Engineer: The target is RimP, a ribosome maturation factor from Bacteroidota.

Target sequence: MITKERILELAQEHLKDSPRFLVELRVTSDNQIELFIDGDENVSIDECVDLSRHIEFSLDRETEDFALSVSSAGLDLPLKFIRQYPKYIGENFLLKLKSGEQLLVRLEKVSEQEITVVPLGLNPNAKKGTQKKYIQGTPLNLTLDLIEESKIEITF

The starting minibinder, 94 residues long: GLSDRERRTKIIVHRLVKSVREMREFVLEGVRALERPPDKEIIATFPLSPEQREVLERILEKAGVPFEDLNAPEIPSDPETLRRLREALEEALQ

This is the structural model for those sequences.
């Protein structure tokens, strides 16, 4: 039988001791299987293909039909685990705190269950084209349990 | 029952690329994955800076790929378009 527990076991078997890890697994009653993985560095297309083959080889479509997707997690989903953060040091994030406050920040540092971020405010002179877009605020240390949602904010 | 399309495994990679070089390398990664005749649908996407957009547009034009869908650029899967893309990308990386 295709169950979330069985797919989790197969995924962990393949990912064990690697720089990649499972972020989210969804298995529906009609056998739609969605895996979301992240890594200590960028997840490659080939790594996702390899994981998908491991799962497909371990299942039997002649016995049970299924739909499978394997996705990278970092931009598609809000971050869930502290392990996802280090590769994004220097990037901007939109944080929604459990207080309800939303902050645009730059990630400066990552520790056990805590991040250090610099709040970013819009520079009122940025429209003139000669000034930096953001003004930096005072660094904050936030434990992950204070954060409701943390998502990469793409800036150019 | 599942249709043939629904049975086709999907690989979805959305990457943060930070330079023109990284953009070209990721697009080439996707092209190479599609050139190996996989039984899988591959969706490789990334946010575009203005500079990266200009470079990608030139590469797509050289390869003869329509670029009307630049808001959600997907790598085409047909073999001839993939070959033209690979050649254009490899030339740009030299």
């Amino acid at each position: 039988m295709i169950t979330k527990e069985r797919i989790l076991e197969l995924a962990q078997e393949h990912l064990k001791d690697s720089p990649r890890f499972l972020v989210e697994l969804r298995v529906t009653s009609d056998n739609q299987i969605e895996l979301f993985i992240d890594g200590d560095e960028n997840v490659s297309i080939d790594e996702c293909v390899d994981l998908s083959r491991h799962i497909e080889f371990s299942l039997d479509r002649e016995t049970e039909d299924f739909a499978l997707s394997v996705s990278s997690a970092g931009l598609d989903l809000p971050l869930k685990f502290i392990r996802q953060y280090p590769k994004y040091i220097g990037e901007n994030f939109l944080l929604k705190l459990k207080s309800g406050e939303q902050l645009l920040v730059r990630l400066e540092k990552v520790s056990e269950q805590e991040i250090t971020v610099v709040p970013l405010g819009l520079n009122p002179n940025a429209k003139k084209g000669t000034q930096k877009k953001y003004i930096q605020g005072t660094p904050l240390n936030l434990t992950l349990d204070l954060i409701e949602e943390s998502k990469i904010e793409i800036t150019f | 029952g599942l249709s043939d399309r629904e049975r086709r495994t999907k690989i979805i990679v959305h990457r943060l690329v930070k330079s023109v070089r990284e953009m070209r390398e990721f697009v080439l990664e996707g092209v190479r994955a599609l050139e190996r005749p996989p039984d899988k649908e591959i969706i490789a996407t990334f946010p575009l800076s203005p500079e990266q957009r200009e470079v990608l547009e030139r590469i797509l034009e050289k390869a003869g790929v329509p670029f009307e869908d630049l808001n959600a650029p997907e790598i085409p899967s047909d073999p001839e378009t993939l070959r033209r893309l690979r050649e254009a990308l490899e030339e740009a990386l030299q």

Where does it sit?

Analyst: Its first strand pairs with the target's strand from Leu68 to Ser72, beside a target helix bearing Ile45 and Val49. Every structure and binding change here is a computational prediction rather than an observation.

Engineer: One candidate has p.Ala33Val and p.Thr45Asn. Binder Ala33 grazes target Ile45, while binder Thr45 has no steady contact. Does it hold on more tightly?

Analyst: The prediction says yes, so this becomes the parent sequence. Val33 packs against target Ile45, while Asn45 makes no lasting contact. Added hydrophobic contact is a plausible reason, though the swaps are not separated.

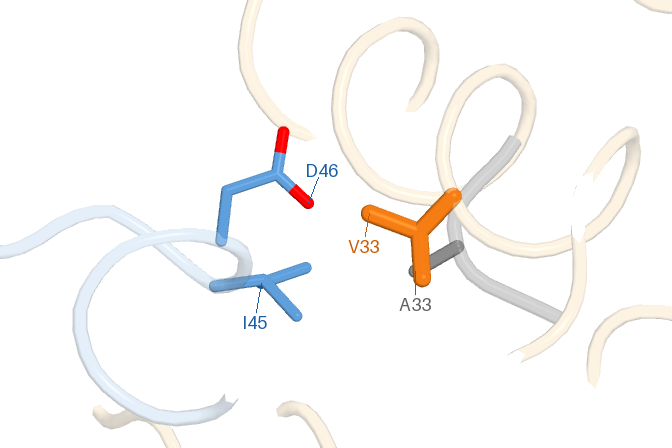
The p.Ala33Val swap near target Ile45 and Asp46, with the old side chain gray, the new one orange and target residues blue. Throughout, dashed lines are the polar contacts of just the one model drawn; only those that persist from model to model count as bonds in the text.

Engineer: His14 hydrogen-bonds through its backbone to target Ser72, and Arg15 contacts target Asn42 and the Val43 backbone. Should I worry about p.His14Phe with p.Arg15Asp?

Analyst: Yes, predicted binding worsens sharply. Phe14 keeps the backbone bond and lies against target Leu75 and Asp76. Asp15 bonds to target Ser72 instead of Val43. A short, acidic side chain may be a poor substitute for arginine on this acid-rich surface.

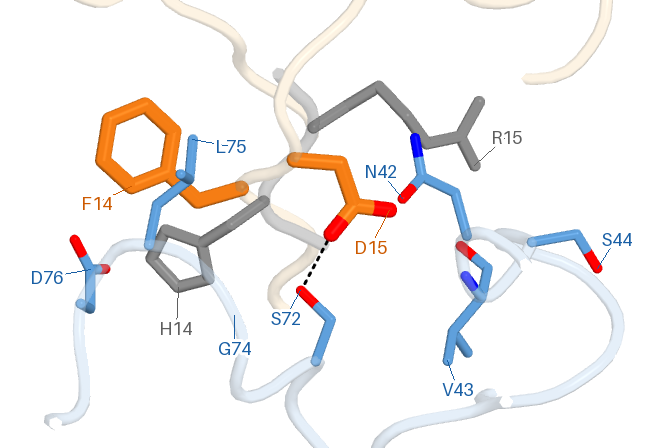
The p.His14Phe and p.Arg15Asp swaps, with target Asn42, Val43, Ser72, Leu75 and Asp76.

Engineer: Leu16 rests on target Leu75, Tyr88, Glu91 and Ile154. Glu29 touches target Ser44 and Ile45, bonding to the latter's backbone. Statement: p.Leu16Gly with p.Glu29Ala would impair recognition. True?

Analyst: True, and severely in the model. Gly16 only brushes target Leu75 and Ile154, and Ala29 hardly reaches Ile45. Stripping side chains from both patches probably costs too much packing.

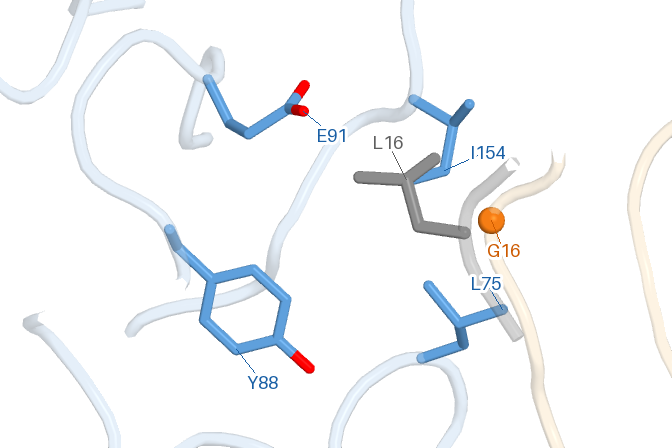
The p.Leu16Gly swap, with target Leu75, Tyr88, Glu91 and Ile154.

Engineer: Ile12 pairs with target Val70 and Ser72 and leans on Ser71, while Pro38 touches target Val49. Does p.Ile12Thr with p.Pro38Glu tighten the grip?

Analyst: Seemingly not; the predicted grip stays similar, so the parent stands. Thr12 loses the packing but keeps the pairing, and Glu38's backbone bonds to target Arg53. Threonine, branched like isoleucine, probably preserves the strand's shape.

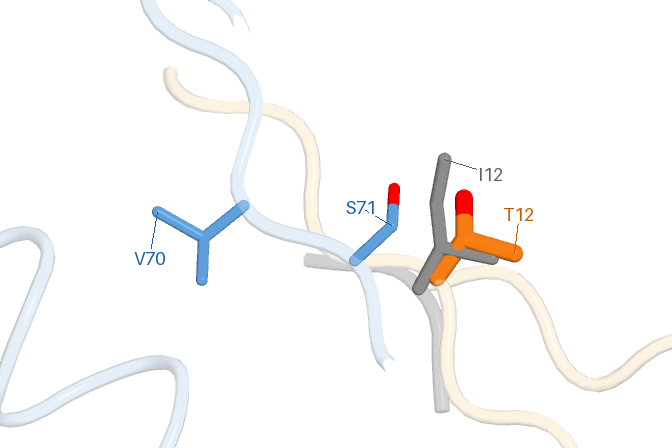
The p.Ile12Thr swap, with target Val70 and Ser71.

Engineer: Leu2 lies on target Asp65, Phe66 and Ala67, and Pro50 skims target Phe156. Might p.Leu2Phe with p.Pro50Val wreck binding?

Analyst: No, predicted binding hardly moves, and neither swap is kept. Phe2 also reaches target Asn31 and Gln32, while Val50 has no steady contact. Extra contact with that polar rim seems to buy little.

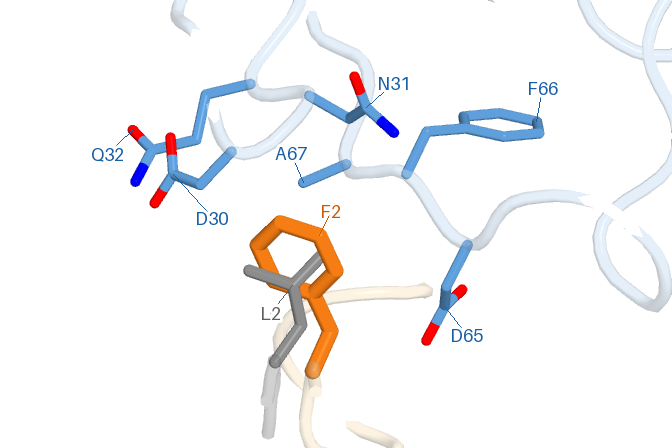
The p.Leu2Phe swap, with target Asn31, Gln32, Asp65, Phe66 and Ala67.

Engineer: Val13 packs against target Ile45, and Leu48 just reaches target Phe156. I claim p.Val13Ile with p.Leu48Ile impairs recognition. True?

Analyst: True, the prediction is far worse, with no reliable bound arrangement to inspect. Position 13 may lack room for another carbon, although either swap could be responsible.

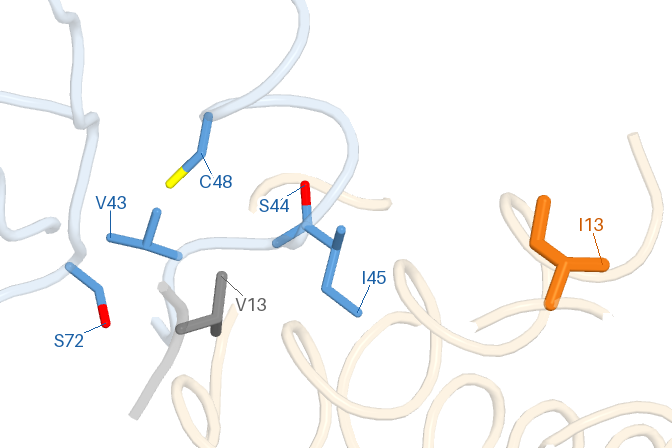
The p.Val13Ile swap laid onto the parent's pose, with target Val43, Ile45, Cys48 and Ser72.

Engineer: Glu6 grazes target Gln32 and Ala67, and Pro47 sits on target Leu75 and Ile154. Does a candidate with p.Glu6Arg and p.Pro47Met hold tighter?

Analyst: Seemingly not; its modelled grip loosens greatly. Met47 keeps proline's partners, but Arg6 has no steady contact, and binder Arg7 loses its salt bridge to target Asp65. That loss may matter, as may giving up proline's rigidity.

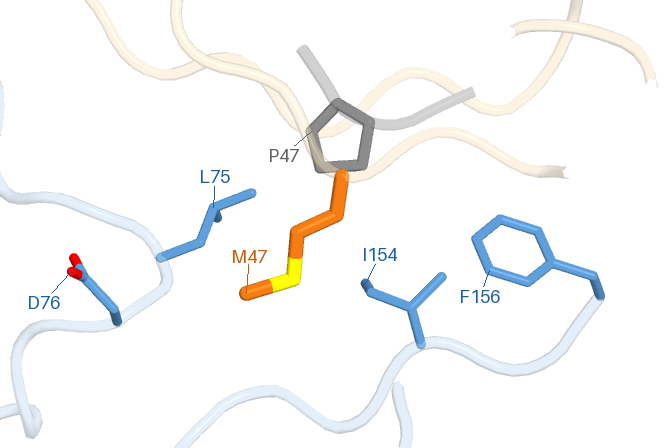
The p.Pro47Met swap, with target Leu75, Asp76, Ile154 and Phe156.

Engineer: Ile11 nestles against target Cys48 and Val49, and Leu48 is still marginal at target Phe156. Is p.Ile11Met with p.Leu48Phe cause for concern?

Analyst: Yes, binding is predicted to be much worse, and no trustworthy pose emerges. Flexible methionine may brace the strand less well than branched isoleucine, or phenylalanine may disturb the binder's fold.

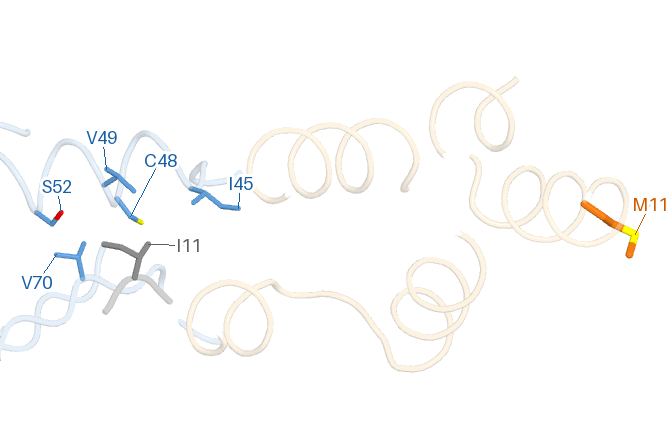
The p.Ile11Met swap laid onto the parent's pose, with target Ile45, Cys48, Val49 and Val70.

Engineer: Arg7 has that salt bridge to target Asp65 and a backbone bond to target Arg61. Binder Ile42 touches target Ile45. Statement: p.Arg7Gln with p.Ile42Arg would impair recognition. True?

Analyst: True, by a wide predicted margin, and the binder's placement becomes uncertain. Glutamine cannot form a salt bridge, and arginine brings charge to a greasy patch. Either could account for it.

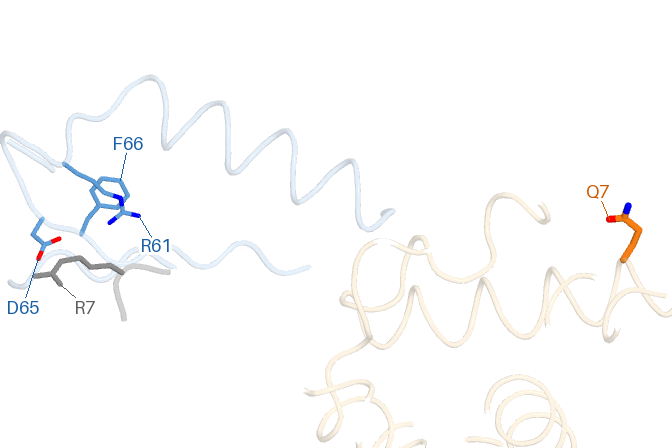
The p.Arg7Gln swap laid onto the parent's pose, with target Arg61, Asp65 and Phe66.

Engineer: Take Arg7 at target Asp65 again, and Pro47 on target Leu75 and Ile154. Does p.Arg7Glu with p.Pro47Ala strengthen the hold?

Analyst: No, the computed hold is far weaker. Glu7 makes no stable contact, perhaps repelled by target Asp65, and Ala47 retains only Ile154. Binder Leu2 also slips off target Phe66 and Ala67.

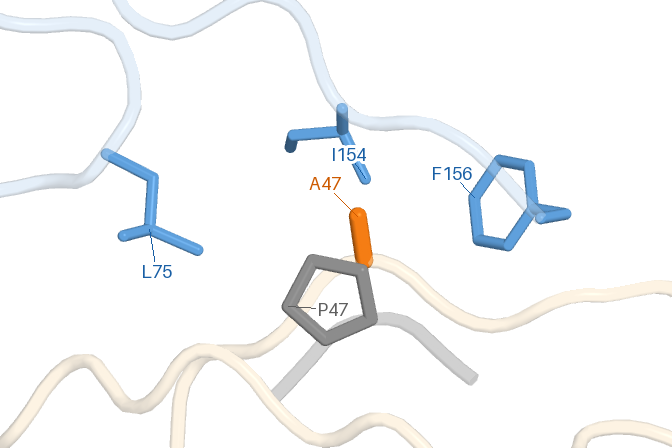
The p.Pro47Ala swap, with target Leu75, Ile154 and Phe156.

Engineer: Arg15 engages target Asn42 and Val43, and Pro38 meets target Val49. I'm worried about p.Arg15Asn with p.Pro38Leu. Should I be?

Analyst: Yes, predicted binding falls steeply, leaving no dependable pose. Position 38 tolerates glutamate, whereas both candidates that shorten Arg15 suffer. That suggests arginine's reach or charge matters, without proving it.

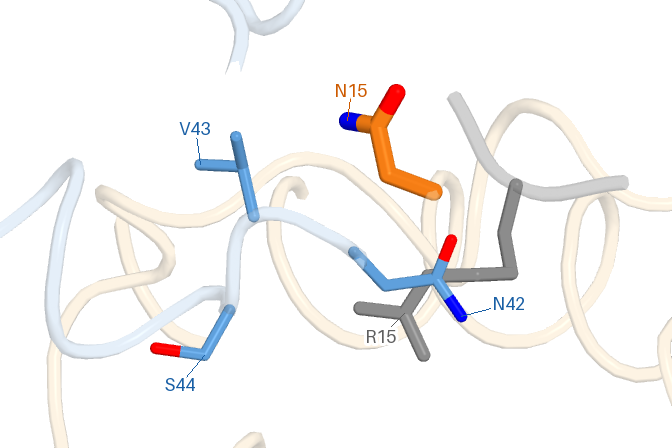
The p.Arg15Asn swap laid onto the parent's pose, with target Asn42, Val43 and Ser44.

Engineer: Neither Pro37 nor Pro73 touches the target steadily. Suppose I say p.Pro37Tyr with p.Pro73Leu impairs recognition. True?

Analyst: Not true; predicted recognition improves, and this becomes the parent sequence. Tyr37 lies against target Val49 and Arg53, while Leu73 stays off the interface. Binder Arg36 gains a salt bridge to target Asp46, though Pro38 leaves Val49. An aromatic ring suits both valine and arginine neighbors, making tyrosine the likelier contributor.

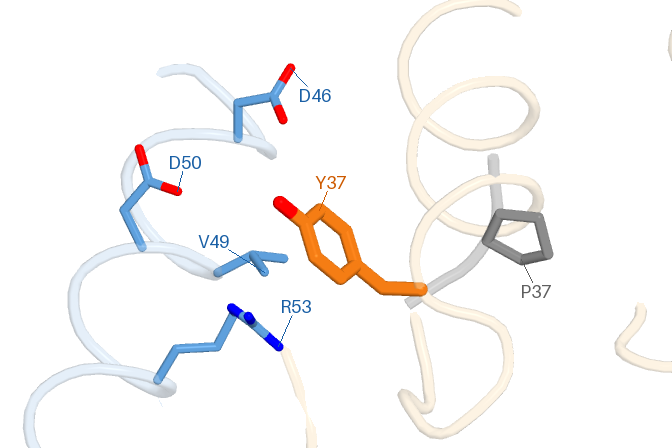
The p.Pro37Tyr swap, with target Asp46, Val49, Asp50 and Arg53.

Engineer: Leu16 now contacts target Leu75, Glu91 and Ile154, and Arg36 pairs with target Asp46. Does p.Leu16Val with p.Arg36Met grip harder?

Analyst: Seemingly not; the modelled grip is similar, and the parent stays. Val16 still covers target Leu75 and Ile154, while Met36 has no lasting contact. A smaller hydrophobic side chain apparently suffices at 16, and that salt bridge looks dispensable.

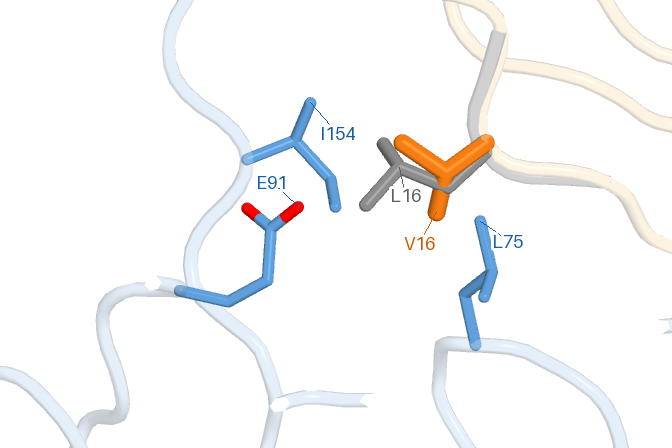
The p.Leu16Val swap, with target Leu75, Glu91 and Ile154.

Engineer: Glu29 packs against target Ile45 and bonds to its backbone, while Leu48 skims target Phe156. Could p.Glu29Asp with p.Leu48Ile ruin binding?

Analyst: No, predicted binding is about unchanged, and neither is adopted. Asp29 loses the bond and only grazes target Ile45, while Ile48 remains marginal. This points to p.Val13Ile and p.Leu16Gly as the likelier culprits in their earlier pairs, although the parent has since changed.

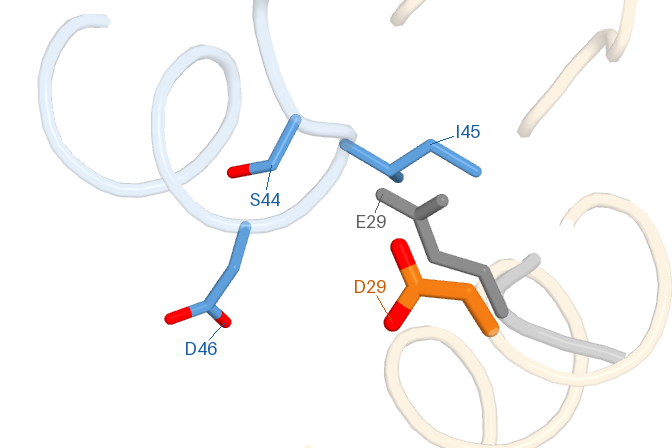
The p.Glu29Asp swap, with target Ser44, Ile45 and Asp46.

Engineer: Lys10 pairs with target Leu68 and Val70 and rests on Ser69. Ile11 packs against target Cys48 and Val49. Statement: p.Lys10Asp with p.Ile11Gly would impair recognition. True?

Analyst: True, and heavily in the prediction. Asp10 keeps its backbone bonds, but Gly11 loses the hydrophobic packing, and binder Ile12 unpairs from target Val70. Glycine probably leaves a cavity and slackens the strand, and aspartate is also a poor strand former.

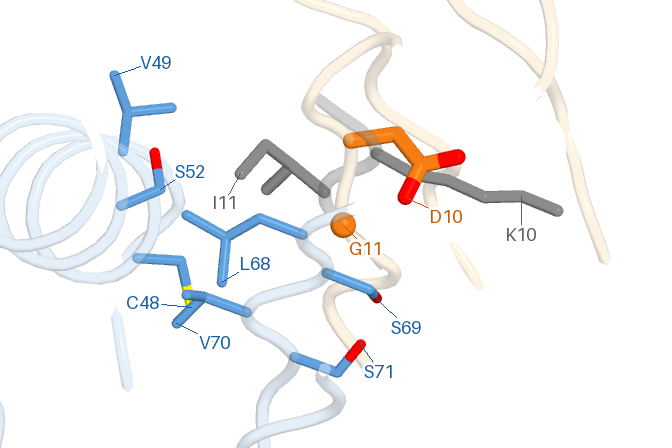
The p.Lys10Asp and p.Ile11Gly swaps, with target Cys48, Val49, Leu68, Ser69 and Val70.

Engineer: Which design comes out best overall?

Analyst: The one carrying p.Ala33Val, p.Thr45Asn, p.Pro37Tyr and p.Pro73Leu. It is predicted to bind far better than the start, with a confidently modelled interface.

Final sequence: GLSDRERRTKIIVHRLVKSVREMREFVLEGVRVLERYPDKEIIANFPLSPEQREVLERILEKAGVPFEDLNALEIPSDPETLRRLREALEEALQ

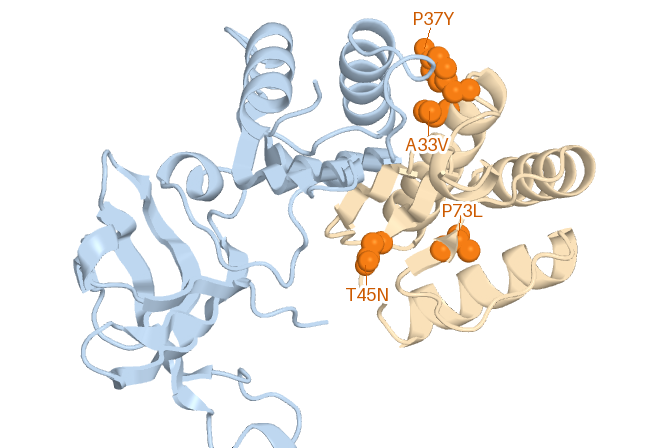
The whole final complex, with the target pale blue, the binder pale orange and side chains that differ from the start as orange spheres.

Engineer: So what does this target want from a binder?

Analyst: The predictions favor a strand at binder positions 10 to 14, paired with target Leu68 to Ser72, with branched Ile11 and compact Val13 facing the target's helix. They favor covering that helix further, with valine at 33 on target Ile45 and tyrosine at 37 on target Val49 and Arg53. They also favor arginines at binder positions 7 and 15, reaching target Asp65 and Val43, with a hydrophobic residue at 16 and proline at 47 over target Leu75 and Ile154.

Binder positions 2, 12, 29 and 36 look more forgiving. The predictions argue against glycine at 11 or 16, extra bulk at 13, charge at 42, and short or acidic replacements for Arg7 and Arg15. Because the swaps come in pairs, each single-position preference remains an inference.